# Designing a nanobody against prefoldin subunit 2

The target is prefoldin subunit 2: MAAKGKGKTQEQIVAGFQELRQQQRAVAGKISELNGDLKEHEIVIDTLKETESSRKCFRMVGGVLVEHTVEGVLPALINHKEQDKVYIKHIHNIGKGLLF

The starting nanobody, numbered sequentially along the chain: QVQLQESGGGLVQAGGSLRLSCAASGRTFEPPPMGWFRQAPGKEREFVATITASGIWLYYTDSVKGRFTISRDNAKNTVYLQMNSLKPDDTAVYYCAAFGPGGRNMIKEENFEYWGQGTQVTVSS

Folding the sequences together gives this model.
């Protein structure tokens, strides 16, 4: 059995630990970002579901105000929400790999 | 907790413009959805305009659509209401409000947990 770690300097061990911590922080940051996006989509979806299907809502994209109907936009919002859930689960699995 | 302070209200002639500001302060690392509500004398408080945390999604009551614009600057923790083409019917106390963590609907005032003291807007004919 190779004597791993006994051939490494203290500097190499610290650098490896610091690199792993940076990767774990990056994963945690991405999860936080996706959870924020998921929460926002949930609130928008819930607002639209309690709104008449012909009522308008507005989306600001790059300084351009885009008008939508509830009926027209709700399916795309639900799909985006489900994509966020899938990505969060996937990234959690990557984070578990970094802990080992 | 969140504290809200409105400013920019006043007396203006019909057809005029005002810009309201709402400065948010307190212990939050994540800005919530925000909104403007108004209460005219003898009436219940009503939804005017709301905006998501990202600023991407916006809702307006029908009577202000095309005349009022809600915006936010998250770096300054400030929400704005630009009011153009003002009418006497727009006379009210305007309140800034922050969405509660348990809220589900951005146009219903019961989903807003934190409220400012209000600023008076008076539109003379």
């Amino acid at each position: 059995m190779a004597a791993k770690g006994k051939g490494k300097t203290q500097e190499q061990i610290v650098a490896g630990f610091q690199e792993l911590r940076q990767q774990q922080r990056a994963v945690a940051g991405k999860i936080s970002e996706l959870n924020g996006d998921l929460k926002e989509h949930e609130i928008v979806i819930d607002t639209l579901k309690e709104t008449e299907s012909s009522r308008k809502c507005f989306r600001m994209v790059g300084g351009v105000l885009v008008e939508h109907t509830v009926e027209g936009v709700l399916p795309a919002l639900i799909n985006h929400k489900e994509q966020d859930k899938v990505y969060i689960k996937h990234i959690h699995n990557i984070g578990k790999g970094l802990l080992f | 907790q969140v504290q809200l302070q409105e400013s920019g209200g006043g007396l203006v002639q019909a057809g005029g413009s005002l810009r309201l500001s709402c400065a948010a302060s307190g212990r939050t690392f994540e800005p919530p959805p925000m909104g403007w509500f108004r209460q005219a004398p003898g009436k219940e408080r009503e939804f005017v305009a709301t905006i998501t945390a990202s600023g991407i999604w916006l809702y307006y009551t029908d009577s202000v659509k095309g005349r009022f614009t809600i915006s936010r600057d998250n770096a300054k923790n400030t929400v704005y209401l630009q009011m153009n083409s003002l009418k006497p019917d727009d006379t009210a106390v305007y309140y800034c409000a922050a969405f509660g963590p348990g809220g589900r609907n951005m146009i219903k005032e019961e989903n807003f947990e934190y409220w400012g003291q209000g600023t008076q807007v008076t539109v003379s004919s």

All structures and binding effects here are computed rather than measured, and they could be mistaken.

## Contacts in CDR2 and CDR3

Round 1 mutates the binder's Ile56, in CDR2, to Val. The short version of the prediction: likely no change in binding. Both residues make a backbone-to-backbone hydrogen bond with Met60, on a strand of the target. That bond doesn't use the side chain, which may be why losing one carbon matters so little. The starting design remains the baseline.

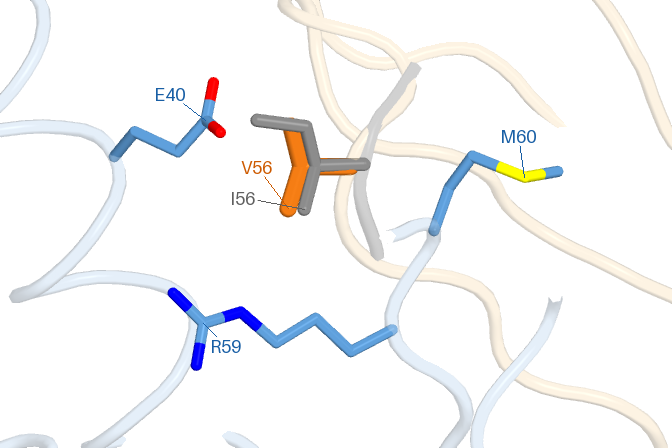
Ile56 to Val near target Glu40, Arg59 and Met60, with the old side chain gray, the new one orange and target residues blue. In every panel, a dashed line is a polar contact in that particular model; some don't hold up in repeat predictions, and the text doesn't count them.

Round 2 changes Lys108 to Gln in CDR3. If I had to sum up the predicted effect in a word, it'd be neutral. Lysine only grazes the target's Glu50, and so does glutamine. The positive charge seems to be doing little in this pose, and the baseline keeps Lys108.

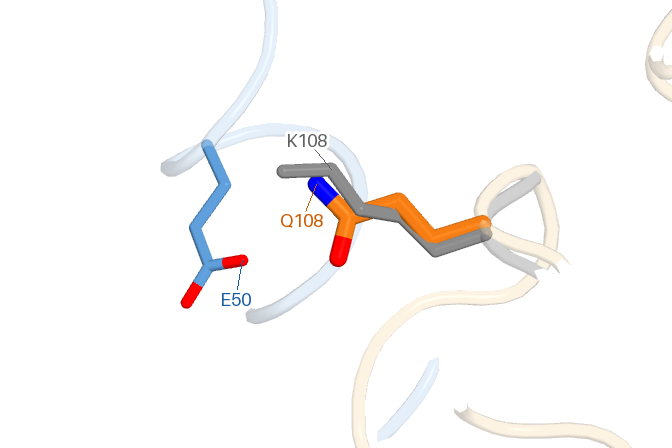
Lys108 to Gln beside target Glu50.

Round 3 takes CDR2's Thr52 to Asn. In the modelled complex, this variant is predicted to bind less favorably than the baseline. Threonine rests against Glu40, on the target's helix, and hydrogen-bonds to it. Asparagine only brushes Glu40 and Val44, although the binder's Met106 gains contact with Val44. Being polar is apparently not enough: the hydrogen-bonding group probably has to sit where threonine's hydroxyl does. Thr52 stays.

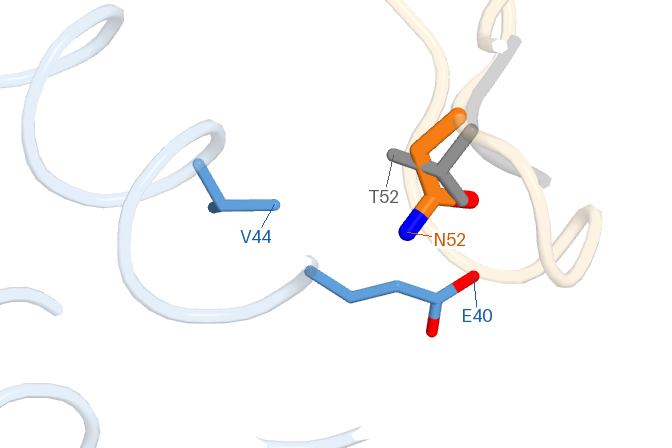
Thr52 to Asn, with target Glu40 and Val44.

## Near the target's Arg55 and Asp46

Round 4 mutates Tyr59 to Asp in CDR2. With this change, affinity for the target is predicted to increase. Tyrosine lies against the target's Thr47 and Cys57, whereas aspartate forms a salt bridge with Arg55 in a target loop.

The binder's framework joins in, with Tyr60 making a backbone hydrogen bond to Arg55 and Lys65 bonding to the backbone of target Lys56. These polar links seem to outweigh two costs: Lys65 now sits near the like-charged Arg55, and the binder's Trp57 loses contact with Cys57. Asp59 enters the baseline.

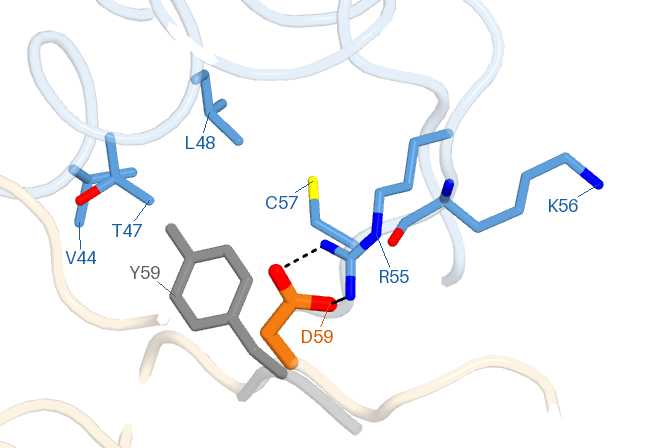
Tyr59 to Asp among target Val44, Thr47, Leu48, Arg55, Lys56 and Cys57.

Round 5 swaps CDR3's Arg104 for Lys. If tested, it is expected to come out level with the baseline. Arginine leans on Asp46 in the target's helix and forms a salt bridge with it, while lysine only skims Ile43, Asp46 and Thr47. The bridge may be worth little, as is common when water competes for both charges. Arg104 is kept.

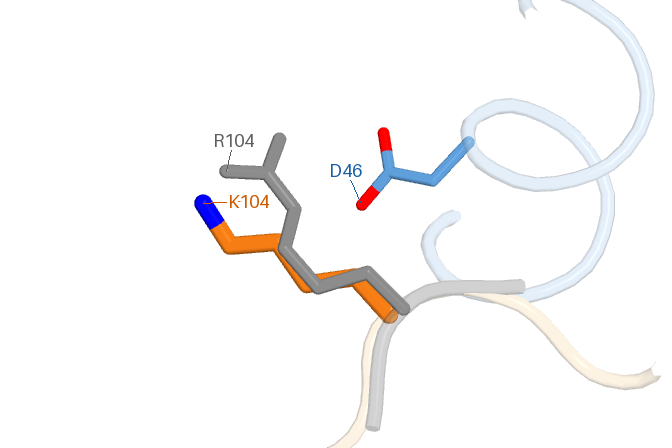
Arg104 to Lys beside target Asp46.

## The target's strand and helix

Round 6 combines two CDR2 mutations, Ile56 to Ala and Leu58 to Met. The short version for the pair: likely no change in predicted binding. Alanine gives up the contact that isoleucine now makes with target Arg59, but keeps the backbone bond to Met60. Methionine preserves leucine's backbone bond to target Phe58 and its contact with Leu65, while trading side-chain contact with Phe58 for Met60. The binder's Trp57 picks up Phe58. The two mutations could each be neutral or could cancel, and the pair is not adopted.

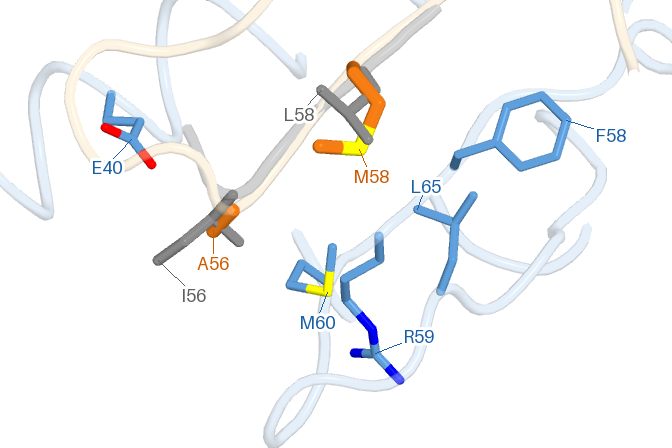
Ile56 to Ala and Leu58 to Met, with target Glu40, Phe58, Arg59, Met60 and Leu65.

Round 7 pairs Leu58 to Asp with Arg104 to His. In a word, the prediction is worse, and by a wide margin. Aspartate loses leucine's backbone bond to target Phe58 and its snug contact with Phe58 and Leu65. Histidine trades the Asp46 salt bridge for a hydrogen bond to target Glu50. The binder's Trp57 leaves Arg59, Val73 and Leu77 for Leu48, and its Ala53 gains a backbone bond to Glu40.

A charge on a greasy stretch of strand is my main suspect, since round 5 loses the Asp46 bridge harmlessly. Neither mutation is tested alone, though, and both are dropped.

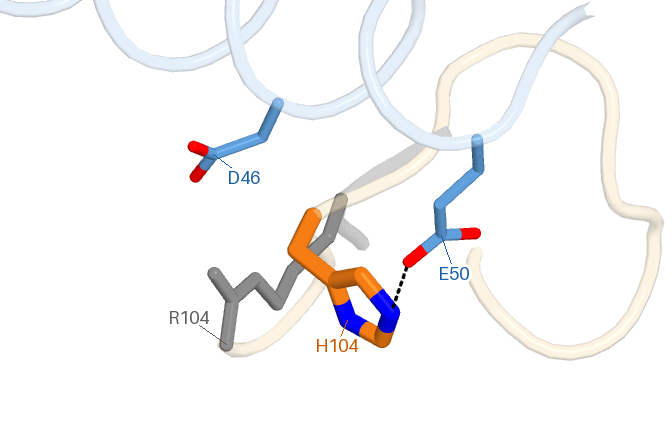
Arg104 to His, with target Asp46 and Glu50.

Round 8 changes Arg104 to Asn. In simulations, the variant is computed to bind about as favorably as the baseline. The salt bridge disappears again, leaving only glancing contact with the target's Ile43 and Asp46. This time the charge is gone too, which strengthens the inference that position 104 contributes little. The baseline is unchanged.

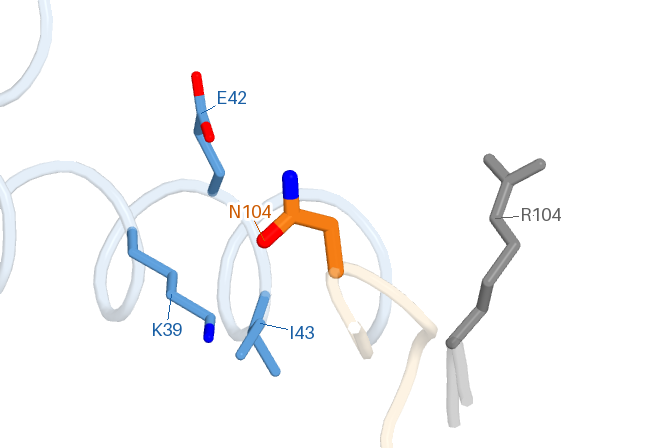
Arg104 to Asn near target Lys39, Glu42 and Ile43, with the old binder laid onto the new pose.

## The binder's Trp57 and nearby loops

Round 9 mutates CDR2's Trp57 to Leu. Predicted affinity for the target goes down. Tryptophan spans the target's Val44 on the helix, Arg59 on the strand, and Val73 and Leu77. Leucine keeps Val44 and finds Leu48 and Cys57, but loses the other three. Elsewhere, the binder's Ile56 settles against Glu40 and His41, and its Lys65 leaves Phe58. Leucine is hydrophobic too, so the missing ingredient is probably the ring's broad, flat surface. Trp57 stays.

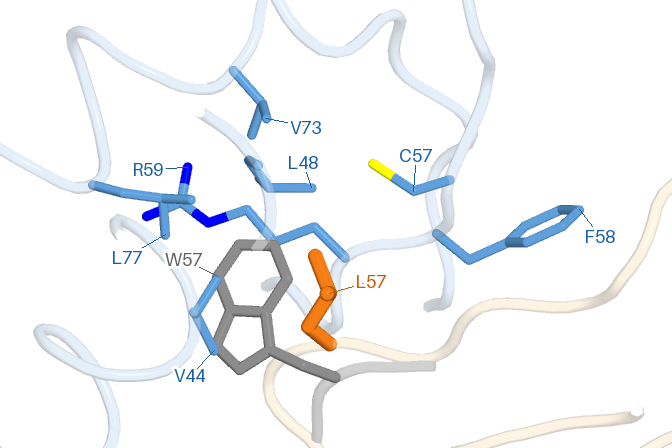
Trp57 to Leu among target Val44, Leu48, Cys57, Phe58, Arg59, Val73 and Leu77.

Round 10 takes CDR2's Ser54 to Leu. In a test, it should tie with the baseline, according to the prediction. Serine hydrogen-bonds to target Glu40 through both backbone and side chain. Leucine keeps the backbone bond and replaces the other with simple packing, while the binder's Trp57 gains contact with Phe58. The hydroxyl looks replaceable, but with nothing gained, Ser54 remains.

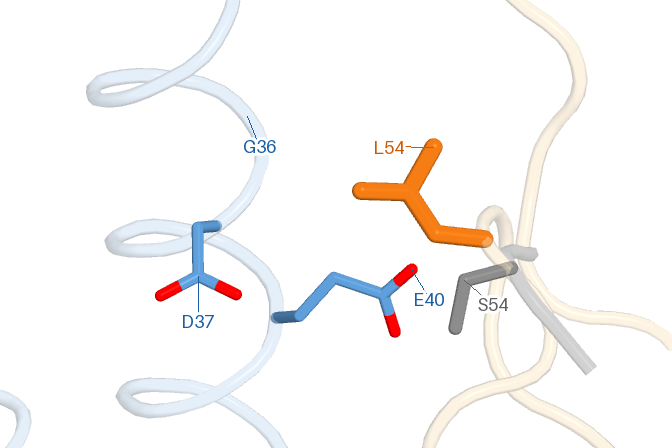
Ser54 to Leu near target Gly36, Asp37 and Glu40.

Round 11 tries Ile56 to Ala on its own. The short version: binding is predicted to improve. The backbone bond to target Met60 survives and the contact with Arg59 goes, so the contacts don't explain the gain. Perhaps a small side chain lets the backbones pair more comfortably, though the milder trim to valine made no difference on the starting design. The result also suggests that Met58 offset alanine's benefit in round 6. Ala56 joins Asp59 in the baseline.

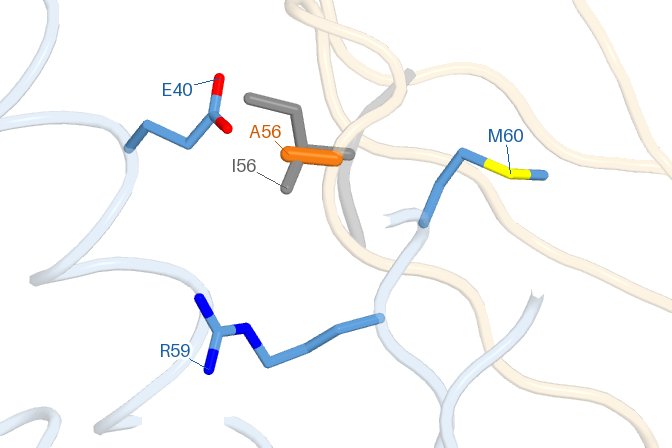
Ile56 to Ala, with target Glu40, Arg59 and Met60.

Round 12 changes Glu30 to Ser in CDR1. My one-word summary of the prediction is neutral. Glutamate just grazes the target's Gly36, and serine makes no lasting contact at all. The position appears to lie at the fringe of the interface, and Glu30 is kept.

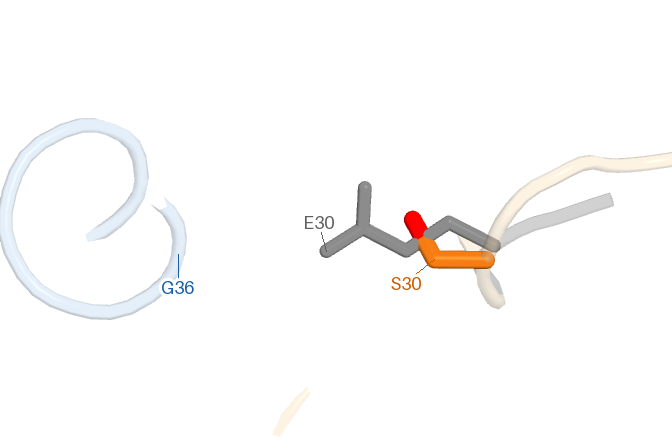
Glu30 to Ser near target Gly36.

Round 13 combines Trp57 to Arg with Phe99 to His. In simulations, this variant is predicted to bind far less favorably than the baseline. In the baseline, Trp57 covers the target's Val44 and Arg59, and CDR3's Phe99 rests on Ile43. The variant can't be placed reliably on the target, so there are no new contacts to read. Both mutations put polar groups where hydrophobic rings sat, and Arg57 might also repel target Arg59. The blame can't be divided, and neither is kept.

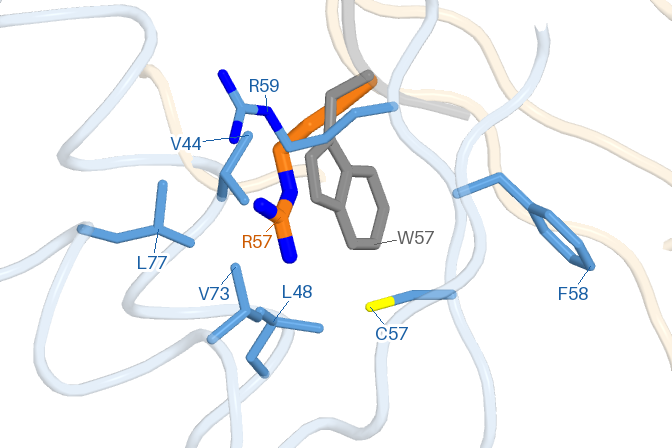
Trp57 to Arg, with the variant laid onto the earlier design's pose, among target Val44, Leu48, Cys57, Phe58, Arg59, Val73 and Leu77.

## From the Arg55 loop along the helix

Round 14 turns the binder's Asp59 back to Tyr. With this reversal, affinity is expected to fall. Tyrosine nestles against the target's Thr47, Leu48 and Cys57, but the Arg55 salt bridge vanishes, along with the hydrogen bonds from framework Tyr60 and Lys65. Even relief of the like-charge pairing between Lys65 and Arg55 doesn't seem to compensate. This mirrors round 4, and Asp59 stays.

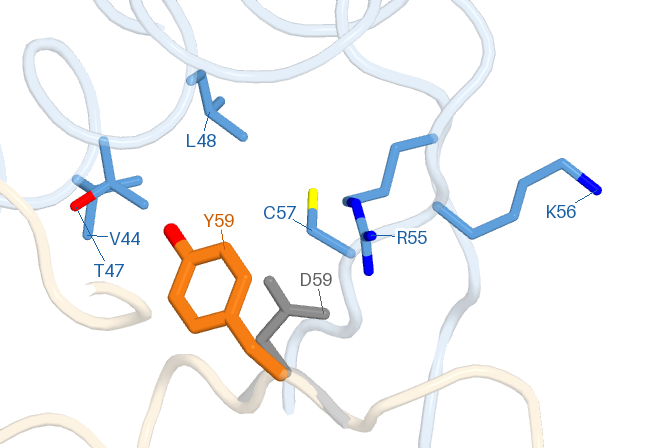
Asp59 to Tyr among target Val44, Thr47, Leu48, Arg55, Lys56 and Cys57.

Round 15 makes two CDR3 mutations, Met106 to Leu and Ile107 to Leu. If tested, the pair is predicted to come out ahead of the baseline. Leu106 keeps methionine's contact with target Ile43 and its backbone bond to Thr47, and adds Val44. Leu107 sits firmly against Thr47, which isoleucine only brushed. The binder's Lys108 also gains a salt bridge with Glu50. The loop seems to fit the helix more closely, though neither leucine can be credited alone. Both enter the baseline.

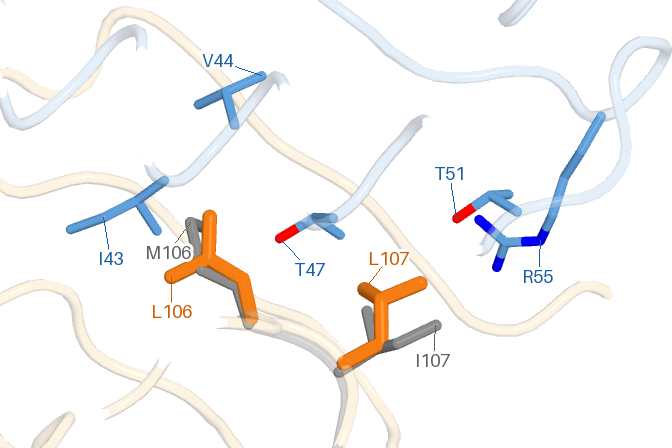
Met106 to Leu and Ile107 to Leu, with target Ile43, Val44, Thr47, Thr51 and Arg55.

Round 16 pairs Thr52 to Val with Gly55 to Asp in CDR2. The short version of the prediction: likely worse binding. Valine has threonine's shape and still touches target Glu40, but can't hydrogen-bond to it. Aspartate, like glycine, hardly meets target Met60. The lost bond would fit round 3, but replacing a flexible glycine may also strain the loop. Both mutations are dropped.

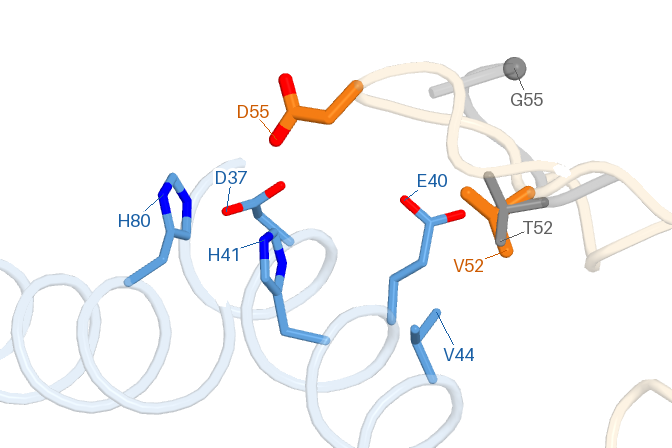
Thr52 to Val and Gly55 to Asp, with target Asp37, Glu40, His41, Val44 and His80.

## What this target wants

The best design is the one from round 15, carrying Ile56 to Ala, Tyr59 to Asp, Met106 to Leu and Ile107 to Leu. It is predicted to bind far better than the start, with a confidently modelled interface.

Its sequence: QVQLQESGGGLVQAGGSLRLSCAASGRTFEPPPMGWFRQAPGKEREFVATITASGAWLDYTDSVKGRFTISRDNAKNTVYLQMNSLKPDDTAVYYCAAFGPGGRNLLKEENFEYWGQGTQVTVSS

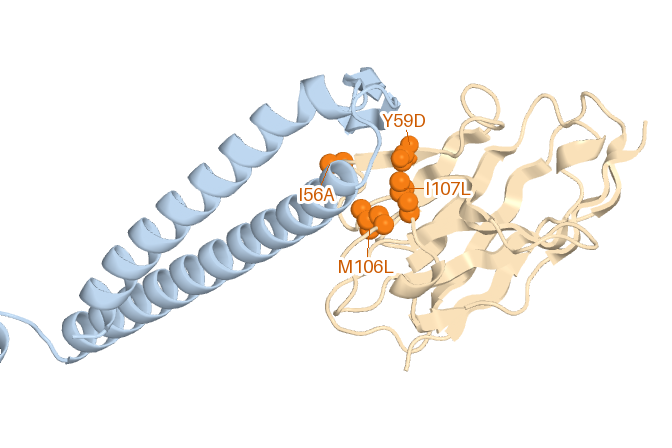
The final complex, with the target pale blue, the binder pale orange and side chains that differ from the start as orange spheres.

The predictions favor a CDR2 that pairs backbone to backbone with the target's strand, using a small alanine at binder position 56 and a hydrophobic leucine at 58. Between them, they favor a large aromatic at 57, which in the final model touches the target's Val44, Leu48 and Cys57. Polar anchors flank this stretch: Thr52 donates a hydrogen bond to Glu40, and Asp59 pairs with Arg55, supported by framework Tyr60 and Lys65.

In CDR3, the favored arrangement lays Phe99, Leu106 and Leu107 over the target's Ile43, Val44 and Thr47, with Asn105 and Lys108 reaching Glu50. Binder positions 30, 54 and 104 tolerate the single changes tried, as does 108 before its salt bridge forms.

The predictions argue against shrinking Trp57, losing the Thr52 hydroxyl, or trading Asp59's charge for tyrosine's bulk. They also discourage charged or polar side chains at binder positions 57, 58 and 99, although that warning rests on paired mutations.